Variants of a Minibinder Against a WbuC-Family Cupin

The starting design was an 80-residue minibinder that set its strands and loops against a bacterial cupin fold metalloprotein of the WbuC family. All structures were computed, and every statement about binding comes from a prediction of the interface rather than a measurement.

Target sequence: MKPPIQIITSTLLDELENRARDSARQRTNHNFHATFEENPNRFLNVMVRGTYVTPHRHTTPPKSESFVVLRGQLLFITFDDQGDLKTVTRLSASDNYGIDIGPGIWHSIIVESETAICFEVKPGPYAPASDKDFAPWAPREGEVGCEAYANEVYTRALKYFT

Starting design: MARLERYKAEDKSGKVYTLIMGDDRKNPKKIEVFWSPDGQGDNSTTVDLESREQARELVKQLQEKKVAVNDVPEFIEKFL

Predicted starting complex, target first:
Amino acid sequence: MKPPIQIITSTLLDELENRARDSARQRTNHNFHATFEENPNRFLNVMVRGTYVTPHRHTTPPKSESFVVLRGQLLFITFDDQGDLKTVTRLSASDNYGIDIGPGIWHSIIVESETAICFEVKPGPYAPASDKDFAPWAPREGEVGCEAYANEVYTRALKYFT
Amino acid sequence: MARLERYKAEDKSGKVYTLIMGDDRKNPKKIEVFWSPDGQGDNSTTVDLESREQARELVKQLQEKKVAVNDVPEFIEKFL
């Protein structure tokens, strides 16, 4: 059972960063919701540079998401239906603190700092996985080519700042 | 990069969820297993197991017994 009041502390964030560094996926979650059935789902997404976030969207059901960066710096990237970059936004704990996206937007994250932590909110209850919400132009997490794809995307994304 | 394996399981009502396993980076003889209800892997929980064979057996039992995603943590405790 989760306590009725949960506090985000530097001690918690430090512990989660260590877990993320040790993780095979180079990231970990800390969920504030006790079950996936709660509405909304609220969690910390704790990432290490090198983690692969498959480009994805939320259409089944449609869901909005809010992201606020508590530590580090990352690129928030959106795509069109062909996999071409539409927007690139640098988020950090000190400027461009966060982003709010509506449903159905293809997106991914590339971490620029050694670690990054987002506080995320999205509607609950959870919905079963749907393959149509994963980008067909990108490798899925665990497939060959994730690092090469992410590097190529990062190189293209940097052009938004020159 | 650690090799990841991805699996699907479903509960008795037909709700599908995703499991991912990969080598623990601190102790690569151990295997982390993650499960995620929405398939994106963001809303997940983990456990460390002793081998890929043990992890595959866990996945097999979750699939065979149609364990609901919210019951996975308790099931793992009994599995270990």
């Amino acid at each position: 059972m989760k306590p009725p009041i949960q506090i985000i502390t530097s001690t918690l964030l430090d512990e989660l960063e260590n877990r993320a560094r040790d993780s095979a996926r180079q990231r970990t979650n800390h969920n504030f919701h006790a079950t996936f059935e709660e509405n909304p789902n609220r969690f910390l997404n704790v990432m290490v540079r090198g983690t692969y976030v498959t480009p994805h969207r939320h259409t089944t059901p449609p869901k909005s998401e809010s992201f606020v960066v508590l530590r580090g710096q990352l690129l928030f990237i959106t795509f069109d239906d062909q996999g071409d970059l539409k927007t690139v936004t640098r988020l950090s704990a000190s400027d461009n603190y966060g982003i709010d996206i509506g449903p159905g937007i293809w997106h991914s994250i590339i971490v620029e700092s050694e670690t990054a932590i987002c506080f995320e909110v999205k509607p609950g209850p959870y919905a079963p996985a749907s393959d149509k919400d994963f980008a067909p132009w990108a490798p899925r997490e665990g497939e060959v080519g994730c690092e090469a794809y992410a590097n190529e995307v990062y190189t293209r994304a940097l052009k938004y700042f020159t | 990069m650690a090799r990841l394996e991805r699996y699907k399981a479903e509960d008795k009502s037909g709700k599908v969820y995703t499991l991912i396993m990969g080598d623990d980076r601190k102790n690569p003889k151990k295997i982390e297993v993650f499960w995620s209800p929405d398939g994106q892997g963001d809303n997940s929980t983990t456990v460390d197991l002793e081998s890929r064979e043990q992890a595959r057996e866990l996945v097999k039992q979750l699939q065979e017994k149609k364990v609901a995603v919210n019951d996975v943590p308790e099931f793992i405790e009994k599995f270990l």

The binder loop from Pro37 to Asn43 lay against target His33, Phe36, Phe43, His56, Tyr126 and Phe134, and binder Asp38 formed a salt bridge with target Lys122. Binder Leu4, Ile20 and Phe34 gathered around target Arg25, while the binder's own Arg25, with Lys26 and Glu32, met the target segment beginning at Asp22. Elsewhere, binder Arg6 reached target Arg140 and Glu141, and binder Val69 rested on target Phe36 and Tyr126. Each variant below carried binder mutations made in the working design, meaning the best design up to that point, and was compared with it.

1. The mutation p.Ser44Asn left predicted affinity about the same and was not kept. In a binder loop, Ser44 had only grazed target Arg25, Asn29 and Asn31. Asn44 made a backbone hydrogen bond to target Asn31, but binder Asn43 stopped packing against target His33, which may have offset it.

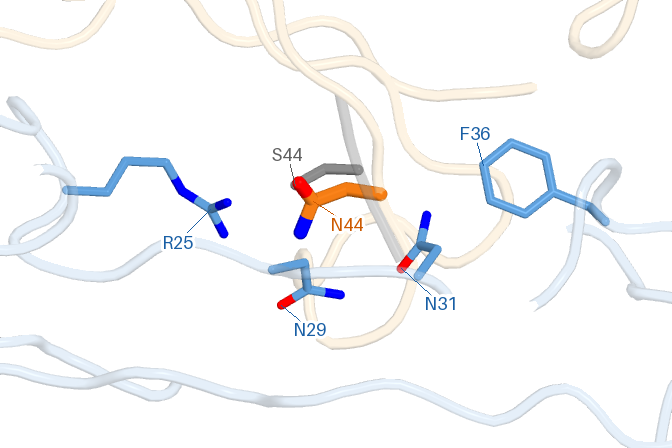
The p.Ser44Asn site, with the old side chain gray, the new one orange, and target Arg25, Asn29, Asn31 and Phe36 blue. Throughout, dashed lines are the polar contacts of just the one model drawn; the description keeps to bonds found in a majority of the models.

2. With p.Asp24Tyr, the calculation showed no preference, and the starting design remained in place. The loop aspartate had scarcely reached target Asp22, whereas tyrosine lay against it and binder Lys26 added a backbone hydrogen bond there. Some packing on target Ala24 and His33 was lost. Replacing the negative charge with bulk was apparently insufficient.

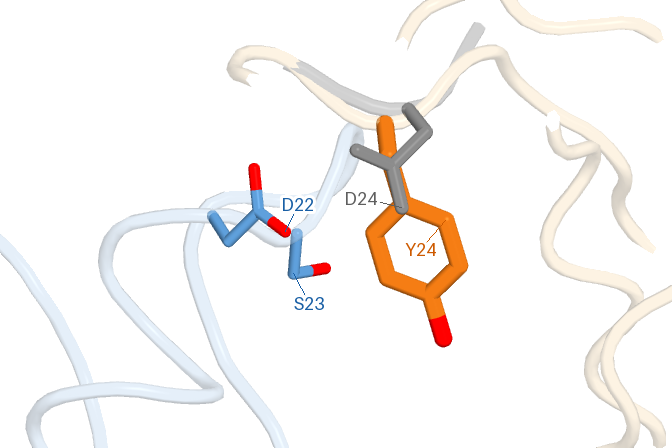
Binder p.Asp24Tyr beside target Asp22 and Ser23.

3. At the same position, p.Asp24Lys greatly increased predicted affinity, and this variant became the working design. Lys24 packed against target Asp22 and formed a salt bridge with it, replacing a pair of like charges with opposite ones. The surrounding contacts shifted much as they had with tyrosine, so the positive charge was the likeliest source of the gain.

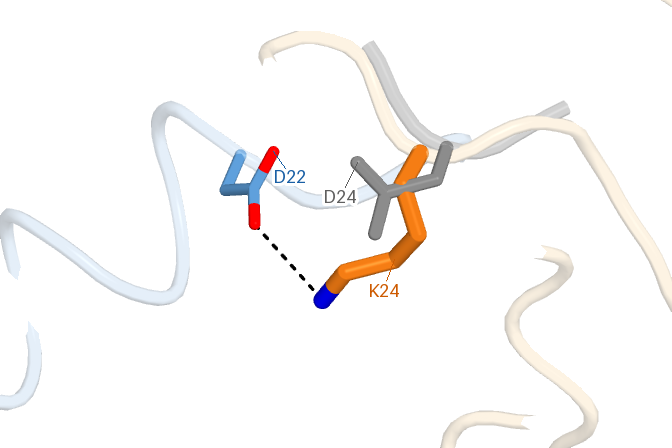
Binder p.Asp24Lys with target Asp22.

4. The combination p.Leu4Tyr + p.Phe34Lys + p.Pro37Leu + p.Asn43Phe was strongly disfavored by the calculation and was dropped. It could not be placed reliably on the target, leaving only the former contacts as clues. Binder Asn43 had hydrogen-bonded to target His33 and Asn41, which a phenylalanine side chain cannot do, and Lys34 put a positive charge at a position facing target Arg25. Either could have contributed, as could the other mutations.

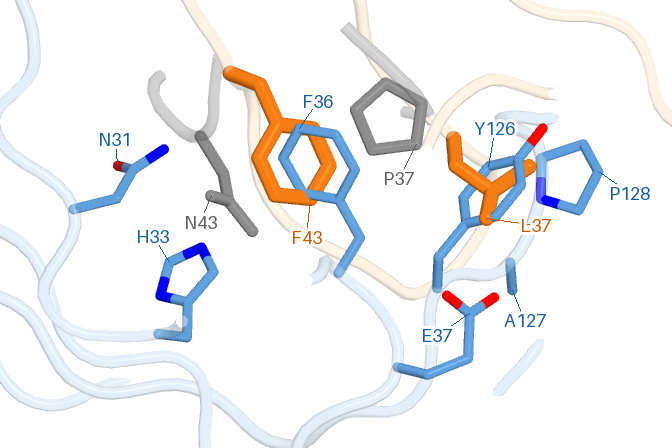
Binder p.Asn43Phe and p.Pro37Leu, laid onto the earlier pose near target His33, Phe36 and Tyr126.

5. The variant p.Asp23Ala performed on a par with the working design in silico and was not retained. Both residues at this strand position merely brushed target Ala24, so the side chain probably had little to offer. New packing of binder Arg6 against target Arg140 made no evident difference.

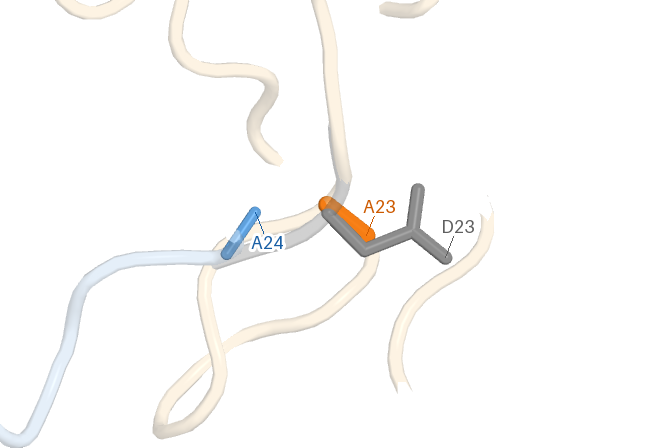
Binder p.Asp23Ala next to target Ala24.

6. Carrying p.Val16His + p.Phe34Asp + p.Pro37Gly + p.Thr45Phe, the binder was far less likely to bind, by the model, and the set was discarded. No dependable arrangement of the complex emerged. Binder Pro37 had rested on target Phe36 and Tyr126, and binder Phe34 on target Arg25. Glycine may have removed packing and loosened the loop, although its effect was not isolated.

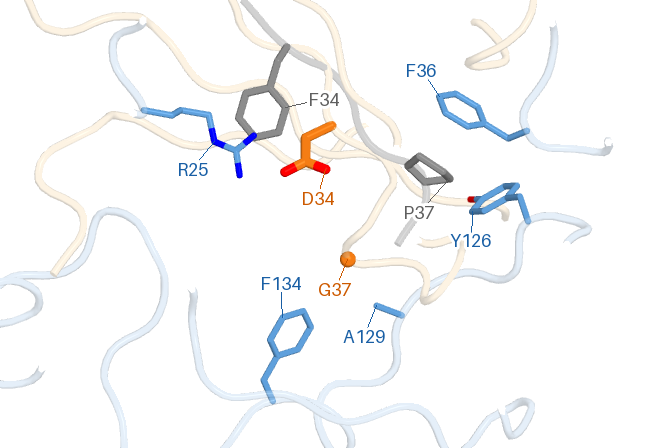
Binder p.Pro37Gly and p.Phe34Asp, superposed on the earlier pose with target Arg25, Phe36 and Tyr126.

7. Predicted affinity decreased sharply with p.Arg25Ser + p.Glu32His + p.Gly39Tyr + p.Asp42Leu, so the working design stood. The variant's position on the target was uncertain. Previously, binder Arg25 and Glu32 had made hydrogen bonds along target Asp22, Ser23, Ala24 and Gln26, while binder Asp42 had paired with target Lys122. Disturbing both polar patches at once was a plausible cause.

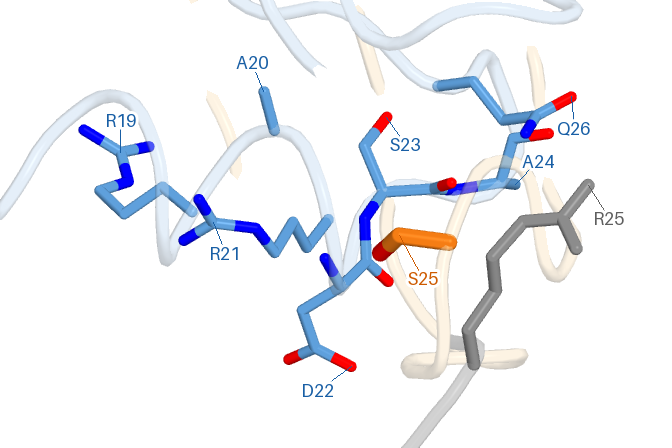
Binder p.Arg25Ser, overlaid on the earlier pose beside target Asp22, Ser23, Ala24 and Gln26.

8. The set p.Gly22Leu + p.Asp23Leu + p.Gly39Trp + p.Ser44His underperformed severely in silico and was not kept. Binder Gly22 had lain just within reach of target Ala24, and binder Gly39 of target Ala129 and Phe134. Large side chains may have lacked room there or distorted the backbone, but without a trustworthy model of the complex this remained conjecture.

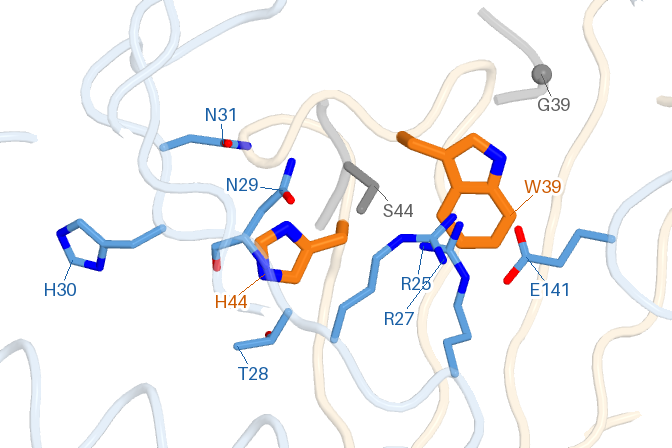
Binder p.Gly39Trp and p.Ser44His, laid onto the earlier pose with target Arg25, Arg27, Asn29 and Asn31.

9. On its own, p.Thr45Glu was expected neither to help nor to hurt, and the working design was unchanged. Threonine had made only marginal contact with target Asn31 and Phe36. The longer glutamate reached from its strand to pack on Phe36, and binder Asp42 gained a salt bridge with target Arg27. The contacts did not explain why these additions brought no benefit.

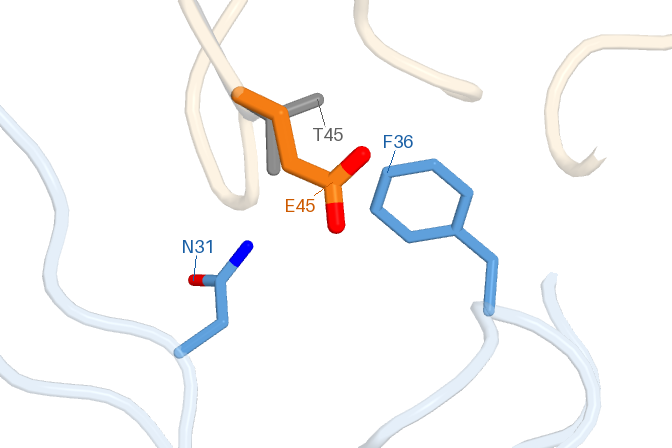
Binder p.Thr45Glu near target Asn31 and Phe36.

10. The calculation disfavored p.Asn27His + p.Gly41His, and neither mutation was carried forward. Binder His27 gained hydrogen bonds to target Asp22. However, the backbone hydrogen bond from binder Gly41 to target Arg25 disappeared, and His41 only skimmed the nearby target residues, including Arg27 and His56. This suggested that glycine allowed a loop shape that histidine did not.

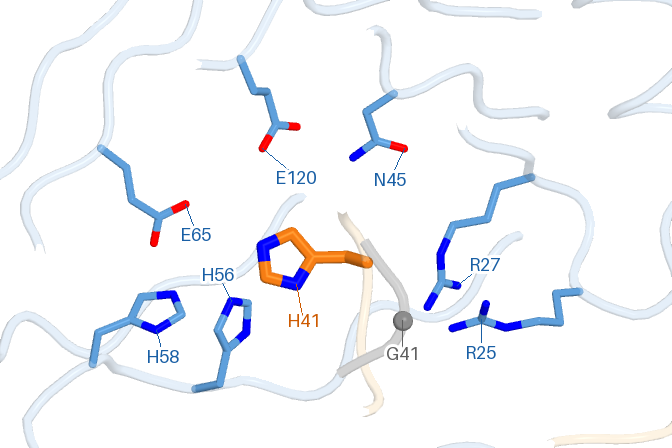
Binder p.Gly41His among target Arg25, Arg27, His56 and His58.

11. Together, p.Arg6Trp + p.Thr45Ile were expected to hurt binding greatly and were rejected. Binder Trp6 kept a hydrogen bond to the backbone of target Glu141 but lacked arginine's salt bridge with target Glu143, and binder Ile45 made no lasting contact. Hydrogen bonds from binder Gly41 to target Arg25 and from binder Asn70 to target Glu37 also vanished. New packing on target His33 and Phe36 seemingly could not repay these polar losses.

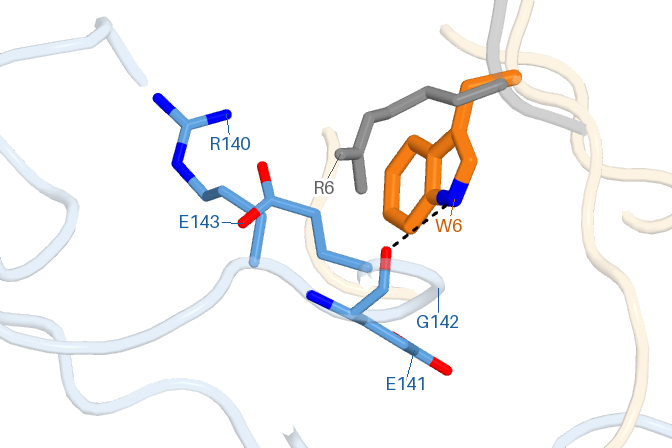
Binder p.Arg6Trp against target Arg140, Glu141, Gly142 and Glu143.

12. The pair p.Val16Phe + p.Phe34Ala outperformed the working design in silico and replaced it. Binder Ala34 still packed against target Arg25, so that contact did not require a ring. Binder Phe16 gave up valine's backbone hydrogen bond to target Tyr126 and only brushed target Pro128, on which binder Lys15 now packed. Reduced crowding near target Arg25 was a possible reason, though the contacts did not settle it.

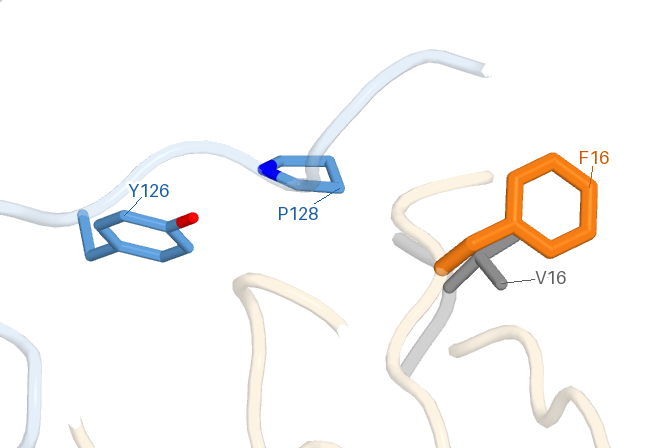
Binder p.Val16Phe with target Tyr126 and Pro128.

13. After p.Phe16Val + p.Val69Ile, predicted affinity was essentially level, so Phe16 and Val69 stayed. Binder Val16 recovered its backbone hydrogen bond to target Tyr126, and binder Ile69 reached that tyrosine as well as target Phe36. Meanwhile, binder Asp42 lost its salt bridge with target Lys122. Phe16 appeared dispensable, although isoleucine could have masked a cost of removing it.

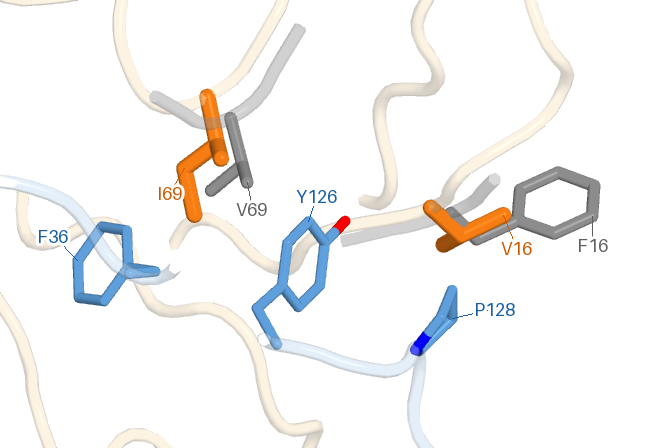
Binder p.Val69Ile and p.Phe16Val around target Phe36, Tyr126 and Pro128.

14. By the model, p.Ile20Met + p.Arg25Gly + p.Ala34Ile + p.Asn43Trp made binding much less likely, and the variant was set aside. It found no convincing seat on the target. Glycine removed the binder side chain that had lain along target Asp22, Ser23 and Gln26. Tryptophan may have been too large for the site where binder Asn43 had bonded to target His33 and Asn41, echoing variant 4, though neither aromatic mutation was tested alone.

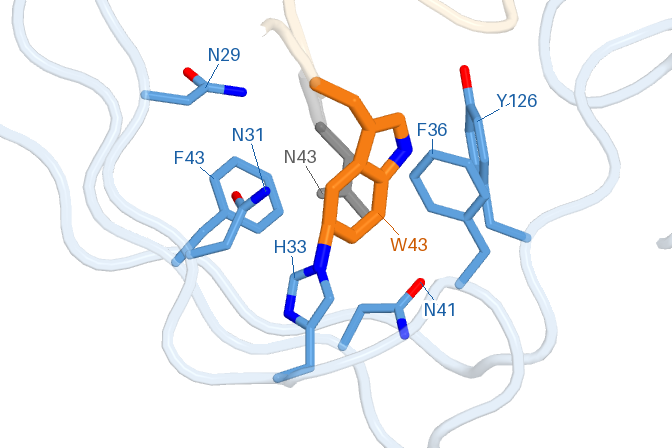
Binder p.Asn43Trp, superposed on the earlier pose among target His33, Phe36, Asn41 and Phe43.

15. The calculation favored p.Asp23Ala + p.Gly39Pro + p.Gln40Asn + p.Thr45Glu, and all four entered the working design. Where glycine had hardly touched the target, binder Pro39 packed against target His56, His58 and Phe134, and the shorter binder Asn40 added a hydrogen bond to His56. Binder Asp42 switched its salt bridge from target Lys122 to target Arg27, while binder Glu45 traded a hydrogen bond to target Asn31 for packing on target Phe36. Since Ala23 and Glu45 had each been neutral in an earlier background, the loop mutations were the likelier contributors, though this was not established.

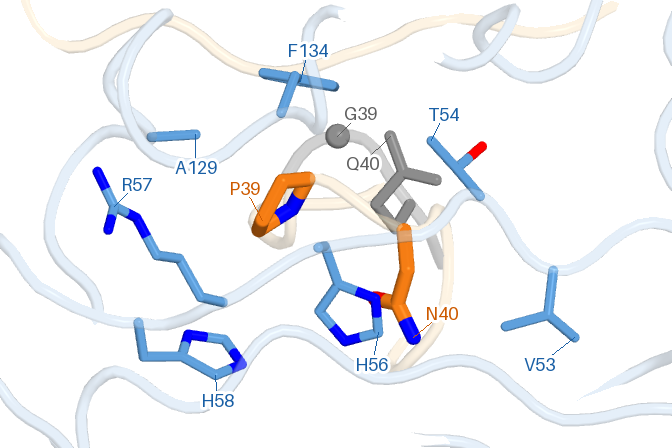
Binder p.Gln40Asn and p.Gly39Pro beside target His56, His58 and Phe134.

16. Introducing p.Ala23Tyr made no appreciable difference in silico, and alanine was retained. Despite its size, tyrosine remained at the fringe of target Ala24, and the only added packing was between binder Glu32 and that same residue. As in variant 5, position 23 seemed to contribute little to the interface.

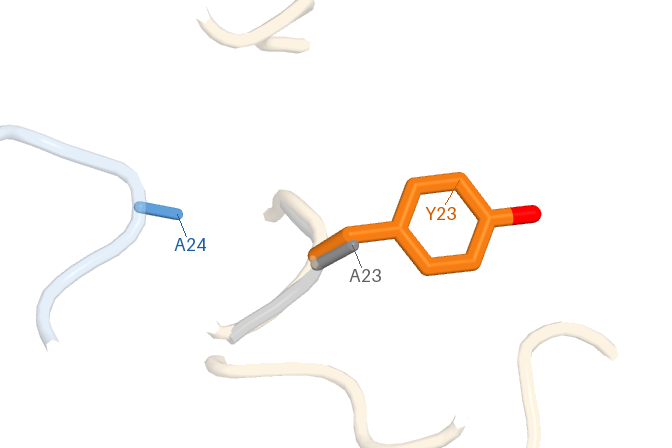
Binder p.Ala23Tyr next to target Ala24.

17. With p.Arg6Glu + p.Lys24Met + p.Gly41Asp + p.Ser44Ala, predicted affinity decreased, and the working design was kept. Binder Met24 touched target Asp22 without a salt bridge, binder Glu6 barely reached target Glu141, and binder Ala44 lacked the hydroxyl that had bonded to target Arg25 and Asn29. Binder Asp41 formed salt bridges with target Lys63 and Lys122, but the backbone bond to target Arg25 was lost, as was the bridge from binder Asp38 to Lys122. The new charge pairs apparently did not cover these losses.

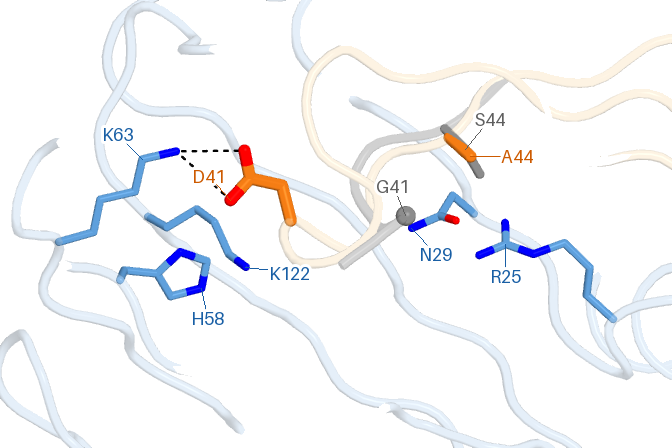
Binder p.Gly41Asp and p.Ser44Ala with target Arg25, Asn29, Lys63 and Lys122, the old binder laid onto the new pose.

18. The variant p.Lys24Glu + p.Ala34Thr + p.Pro39Ala + p.Asp42Asn underperformed in silico and was not adopted. Binder Glu24 put a like charge near target Asp22 in place of the salt bridge, and binder Asn42 reduced the bridge with target Arg27 to a hydrogen bond. Binder Ala39 packed on target Asp133 and Phe134 but left the histidines, while binder Thr34 still met target Arg25. Weaker charge pairing and altered loop packing probably shared the cost.

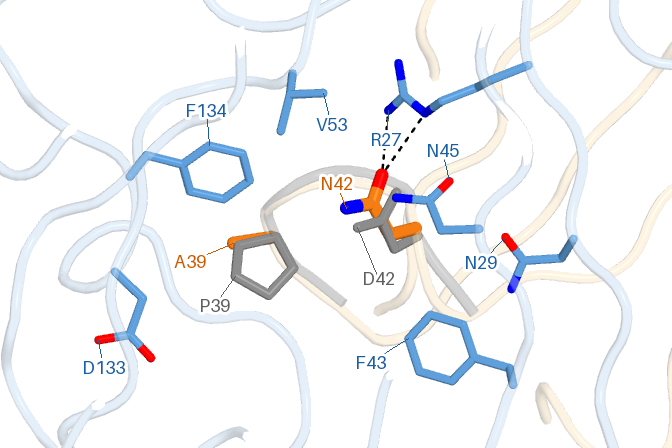
Binder p.Asp42Asn and p.Pro39Ala with target Arg27, Asn45, Asp133 and Phe134.

The best design overall was variant 15, which the calculation favored far above the start and placed confidently on the target. It carried p.Val16Phe + p.Asp23Ala + p.Asp24Lys + p.Phe34Ala + p.Gly39Pro + p.Gln40Asn + p.Thr45Glu.

Final design: MARLERYKAEDKSGKFYTLIMGAKRKNPKKIEVAWSPDPNGDNSETVDLESREQARELVKQLQEKKVAVNDVPEFIEKFL

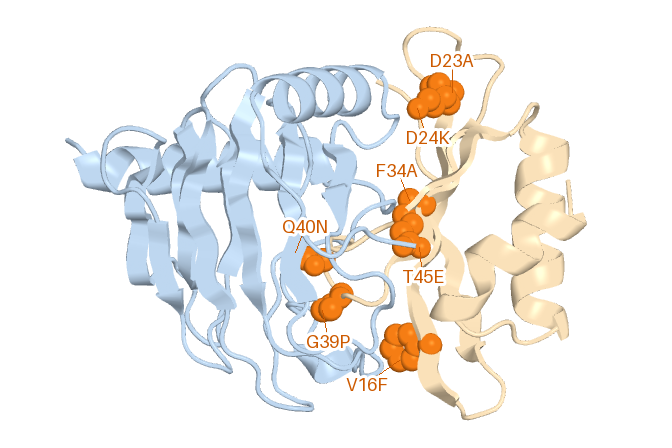
The whole final complex, with the target pale blue, the binder pale orange and the side chains that differ from the start as orange spheres.

The predictions most clearly favored a positive side chain at binder position 24, opposite target Asp22. Lysine there was the only mutation to raise predicted affinity by itself. Beside it, binder Arg25 and Glu32 held the same target segment through hydrogen bonds.

The favored binder loop from position 37 to 44 used compact residues. Pro37 lay on target Phe36 and Tyr126, Pro39 and Asn40 met target His56, and acidic Asp38 and Asp42 paired with target Lys122 and Arg27, respectively. Binder Gly41 supplied a backbone bond to target Arg25, while the small polar Asn43 and Ser44 bonded along target Asn29 and Asn31. Outside this loop, the favored designs kept binder Arg6 near target Glu141, alanine sufficed at binder position 34, and position 23 tolerated varied side chains.

The predictions argued against giving up the charge at binder position 24, placing bulky aromatics at 39 or 43, replacing Gly41, or removing binder Arg6 or Arg25. Because these warnings came from combined mutations, they apply more firmly as a pattern than to any single position. That pattern favored complementary charges and a closely fitted, hydrogen-bonded loop over added bulk.